# Design review: a minibinder against TtcA

The target is the tRNA 2-thiocytidine biosynthesis protein TtcA from Marinilabiliaceae.

Target sequence: MALPFASGSKGKSHIADVGWEWGLYTIPLLHLALIMNTISKSNKNFLRKIINISGKAINTHKMVEADDKILIAVSGGKDSLALIDILAERRKFLPIHYELHAIHIITDDVPYEIDKAYLTAFCEERDVTLHLITTHAGIEEKSNKKPCFTCSWNRRKELFDFALKNGFKKIALGHHLDDAIETLMMNMVMHANISSIPPTLQMFNGKLLLIRPLIYATNAEMTQYAEIKQFTSLKKECPYEDHTSRNTARQWINQFEKLNPQARSNLFKSMSNIDQEYLPNEK

Starting minibinder sequence: MSRISSRSLRRLRRLARRRADEFGPDDFELVLASDDDDARYRFFYWFGGRRHPMPGTYTVDEILFFLL

All structures and binding effects described here are predicted by computation, and none is measured in a laboratory.

## 1. D61E

Binder D61, in the second helix, rests against target F204. Lengthening it to glutamate is expected to enhance affinity, and this mutant becomes the best design so far.

E61 still meets F204, adds a hydrogen bond to its backbone and reaches target M203. The extra methylene probably brings the carboxylate within bonding distance. That seems to outweigh losses elsewhere, including the hydrogen bond between binder D21 and target S245.

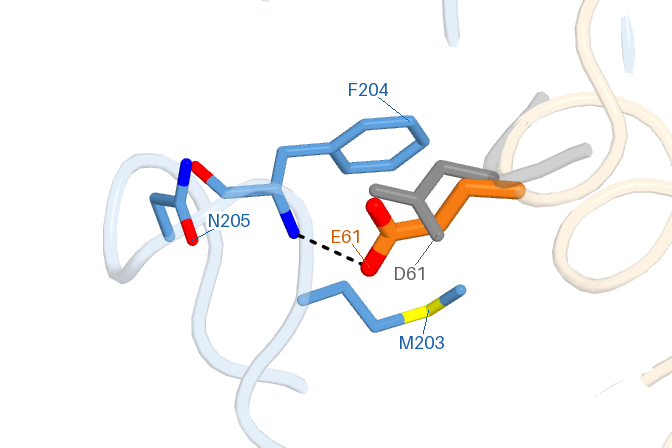
D61E beside target M203, F204 and N205, with the old side chain in gray, the new one in orange and target residues in blue. The close-ups each come from a single predicted structure, whose polar contacts are dashed; a bond that most other predictions lack is treated as absent in the text.

## 2. R17V

Binder R17, in the first helix, lies against target H191. Valine here is expected to reduce affinity, so the substitution is dropped.

V17 touches target M186 as well as H191, but binder D21 loses its hydrogen bond to H191, and binder F28 loses contact with target F149. A branched, nonpolar side chain may disturb the polar pairing nearby, costing more than its added contact returns.

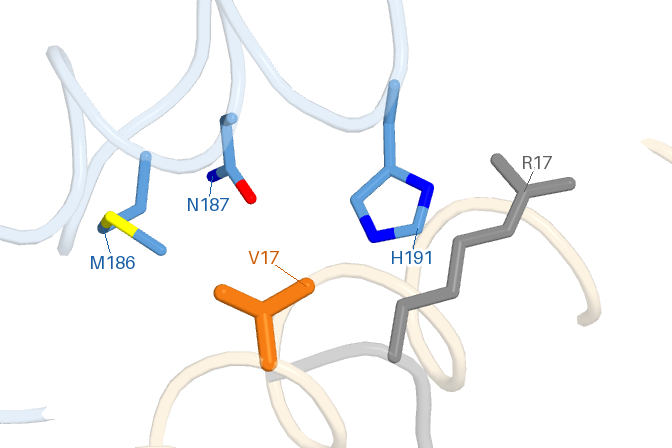
R17V with target M186, N187 and H191.

## 3. F43V+F47I+L67Y

Binder F43, in the second strand, and L67, in the second helix, both contact target F149 and W153. Binder F47, also in the second strand, lies along the target loop at N144, K145 and K146. The predicted result is a large loss of affinity, and none of the substitutions is kept.

The mutant cannot be placed reliably on the target, so its contacts are unknown. Removing two aromatic rings while adding a bulkier, more polar residue at 67 plausibly spoils the fit, though no single substitution can be blamed.

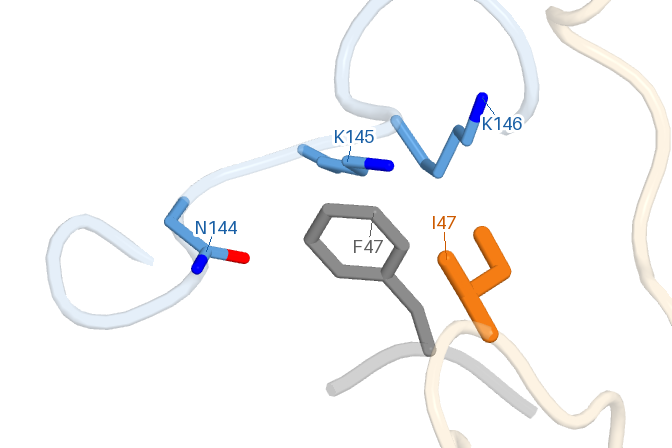
F47I with target N144, K145 and K146.

## 4. R14L+E62M+L68A

Binder R14, in the first helix, hydrogen bonds to target N193, and E62, in the second, contacts target F160 and F204. The binder's terminal L68 touches target L201 and L210 and makes a backbone hydrogen bond to target R156. Together the substitutions are expected to enhance affinity, and all three are carried forward.

L14 only grazes target N193 and S195, M62 keeps the same aromatic partners, and A68 retains the backbone bond while giving up the leucine contacts. Binder R18 now meets target T183 and I197, although it also approaches the like charge of target R212. The gain may come from this resettling of the first helix, but the individual effects are not separated.

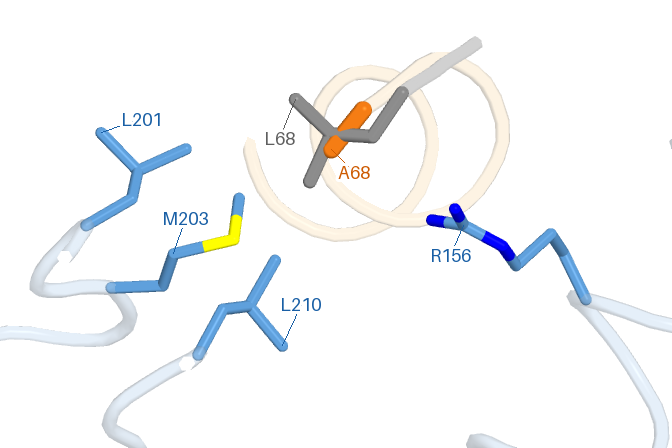
L68A with target R156, L201, M203 and L210.

## 5. M54E+Y58F

Both positions lie in a binder loop, where M54 contacts target T150 and W153, and Y58 contacts target W153 and K157. This pair is expected to reduce affinity sharply, leaving the best design so far unchanged.

E54 stays against W153 and forms a salt bridge with target K142, but leaves T150. F58 keeps the tyrosine's partners, while binder R18 loses target T183. The salt bridge apparently cannot offset a charge beside the tryptophan ring combined with removal of the tyrosine hydroxyl.

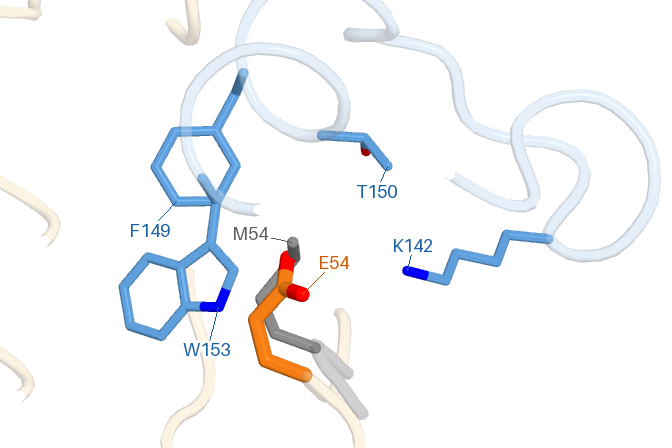
M54E with target K142, F149, T150 and W153.

## 6. M54E

Here binder M54, which lies against target T150 and W153, changes alone. Affinity is expected to fall, and methionine stays.

E54 hydrogen bonds to T150 and still touches W153. A carboxylate is costly to strip of water, so it probably suits this surface less well than methionine. The loss is smaller than in mutant 5, suggesting that Y58F adds a penalty there, though the contacts of F58 do not show why.

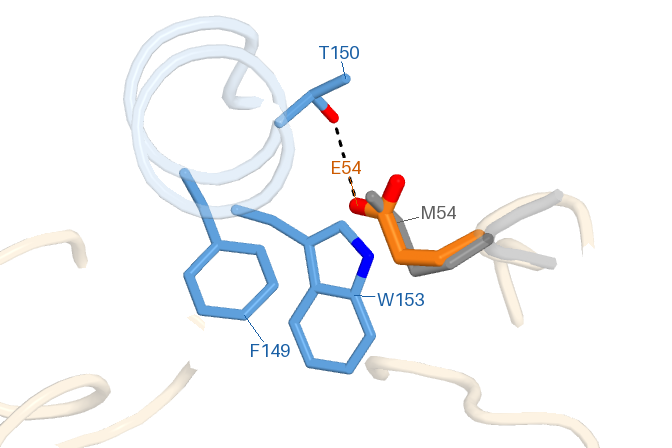
M54E with target F149, T150 and W153.

## 7. L14I+A39P+M62E

Binder L14 brushes target N193 and S195, A39 sits in a loop with no persistent target contact, and M62 meets target F160 and F204. The mutant is expected to leave affinity essentially unchanged and is not adopted.

Each new residue has the same contacts, or lack of them, as the old one. Unless opposing effects cancel, these positions tolerate the changes, and methionine at 62 is unlikely to explain the gain in mutant 4 by itself.

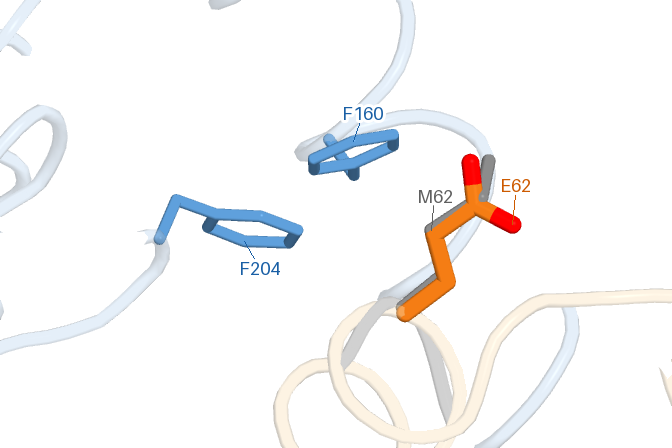
M62E with target F160 and F204.

## 8. M62Q

Glutamine replaces binder M62 beside target F160 and F204. Predicted affinity stays about level, so the best design so far retains M62.

Q62 touches both rings, and binder Y45 gains a hydrogen bond to the backbone of target K145. Methionine, glutamate and glutamine share an unbranched aliphatic stem, which may matter more here than the group at the tip.

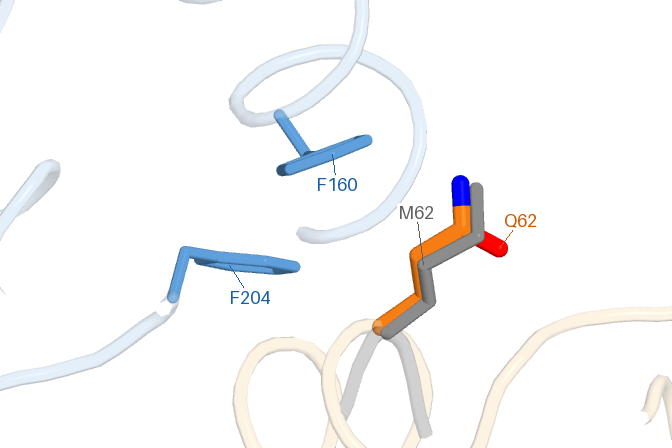
M62Q with target F160 and F204.

## 9. L14T+D21T

In the binder's first helix, L14 skims target N193 and S195. Binder D21 contacts target M186 and H191, hydrogen bonds to H191 and has a backbone hydrogen bond with target S245. The two threonines are expected to reduce affinity and are discarded.

T14 only brushes S195, while T21 keeps just M186. The lost hydrogen bonds at 21 are the likelier cause, given how little position 14 touches. Threonine is also a poor helix former, however, and neither substitution is tested alone.

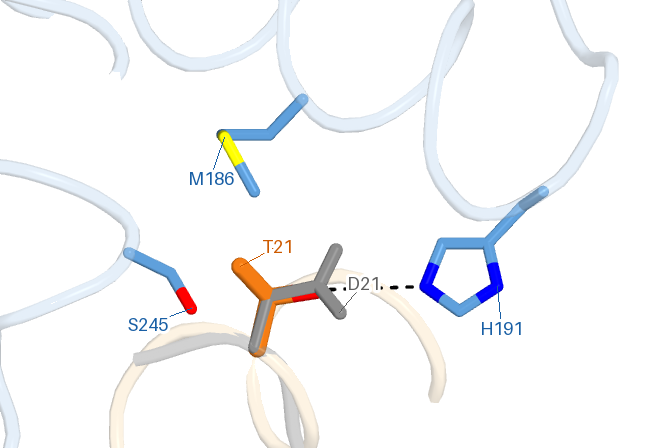
D21T with target M186, H191 and S245.

## 10. M54V+M62E

Binder M54 spans target T150 and W153, and binder M62 rests on target F160 and F204. A reduction in affinity is expected from this pair, and both methionines remain.

V54 reaches W153 but no longer T150, although binder Y45 gains a hydrogen bond to that threonine. E62 keeps both aromatic contacts. Because M62E appears tolerated in mutant 7, the loss probably arises at 54, where valine is nonpolar but seems too short.

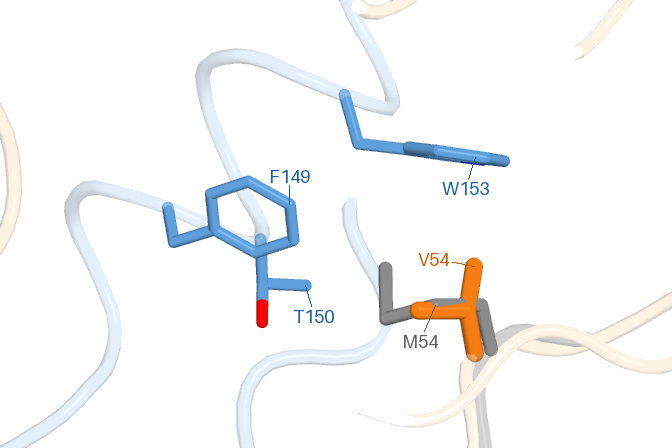
M54V with target F149, T150 and W153.

## 11. P25L

Binder P25, in the loop after the first helix, touches target K146 and F149. Leucine makes no appreciable difference to predicted affinity and is not carried forward.

L25 keeps both partners. Elsewhere, binder F23 and Y58 gain hydrogen bonds to target K146 and W153, respectively, while binder R19 and F43 lose contact with F149. These and other shifts may roughly cancel.

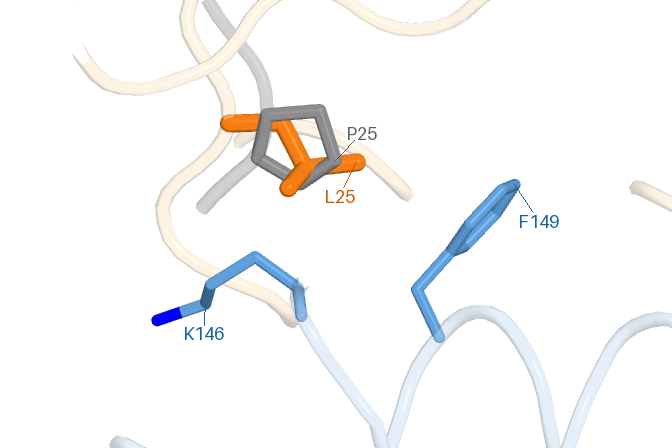
P25L with target K146 and F149.

## 12. Y45E

Binder Y45, in the second strand, lies against target K146 and F149 and hydrogen bonds to the K146 backbone. Glutamate is expected to reduce affinity greatly, so tyrosine is retained.

No dependable bound arrangement emerges for this mutant. Although the nearby target lysines might seem to invite an acid, glutamate probably cannot replace a ring that covers F149 while its hydroxyl reaches the target backbone.

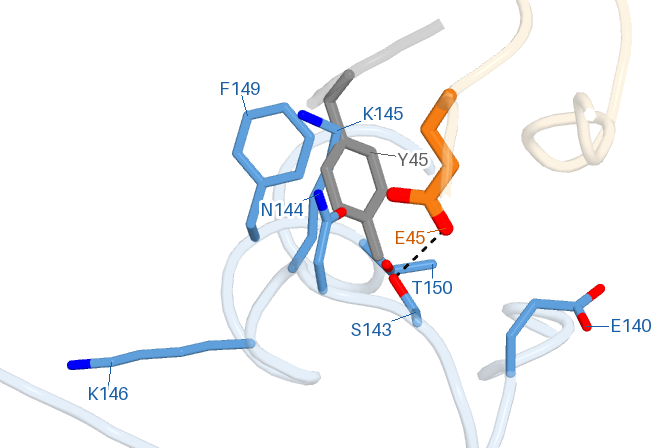
Y45E with target E140, S143, N144, K145, K146, F149 and T150.

## 13. R17N+A68L

Binder R17 contacts target H191, and the terminal A68 makes only a backbone hydrogen bond to target R156. This combination is expected to enhance affinity and becomes the best design so far.

N17 keeps the H191 contact, and the restored L68 adds target L210 while holding the backbone bond. Binder E22 gains a salt bridge with target R246, whereas binder R18 leaves target T183 and I197, and binder F65 loses a backbone hydrogen bond to R156. The leucine contact and salt bridge plausibly account for the gain, but neither substitution can take sole credit.

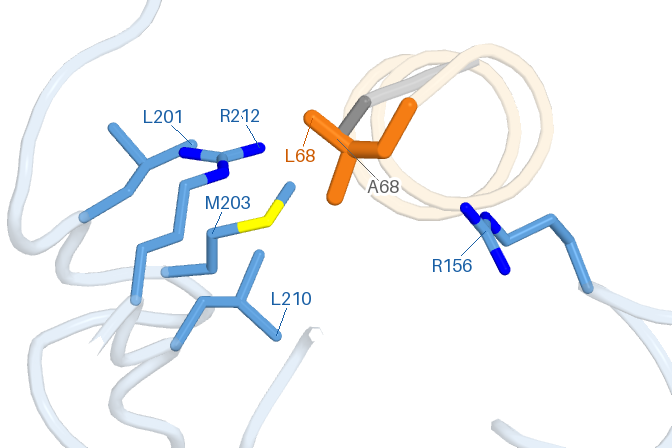
A68L with target R156, L201, M203, L210 and R212.

## 14. N17S+R18M+Y58E

Binder N17 touches target H191, R18 sits near the like charge of target R212, and Y58 lies against target W153 and K157. Affinity is expected to drop steeply, and the mutant is set aside.

Its position on the target is too uncertain to assign contacts. Replacing an aromatic ring with a charge beside W153 is a plausible cause, echoing M54E, but the two helix substitutions may also contribute.

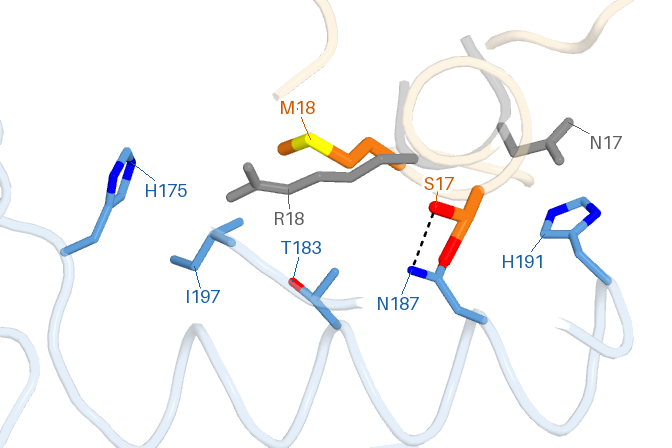
N17S+R18M with target H175, T183, N187, H191 and I197.

## The final design and what the target favors

The overall best is mutant 13, which differs from the start by R14L+R17N+D61E+E62M. Its interface is predicted with confidence, and its expected affinity is far above that of the starting design.

Final sequence: MSRISSRSLRRLRLLANRRADEFGPDDFELVLASDDDDARYRFFYWFGGRRHPMPGTYTVEMILFFLL

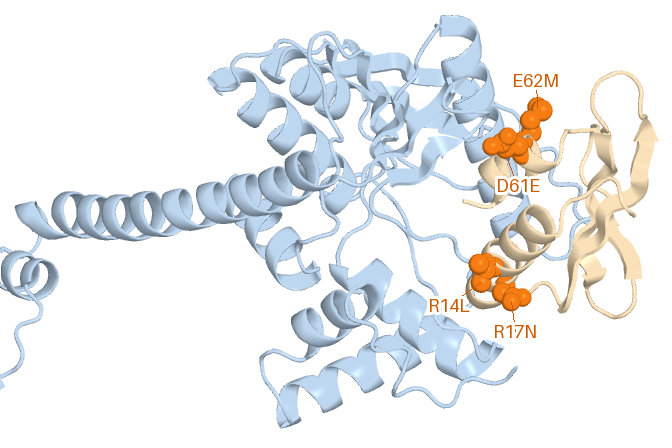
The whole final complex, with the target in pale blue, the binder in pale orange and side chains that differ from the start as orange spheres.

The predictions favor large aromatic and nonpolar side chains around target F149 and W153, supplied by binder F23, F28, F43, Y45, M54, Y58, I63, F66 and L67. Single substitutions support tyrosine at 45 and methionine at 54, while evidence for F43, Y58, L67 and the neighboring F47 comes only from combined changes. Binder F65 fills an adjoining hydrophobic patch that includes target L159, F160, I171 and L208. It is never varied, so its importance, like that of F23, F28, I63 and F66, rests on the modelled contacts.

Around this core, the predictions favor well-placed polar groups: glutamate at binder 61 to reach the target F204 backbone, and aspartate at 21 to bond with target H191. Asparagine at 17 and leucine at 68 are favored as a pair. Binder positions 14, 25, 39 and 62 appear more permissive.

The changes predicted to be worth avoiding are acids at binder 45 and 54, valine at 17, and probably a shorter side chain at 54 or loss of the tyrosine at 58. In these models, a new salt bridge or hydrogen bond does not make up for weaker nonpolar coverage of the target helix bearing F149 and W153.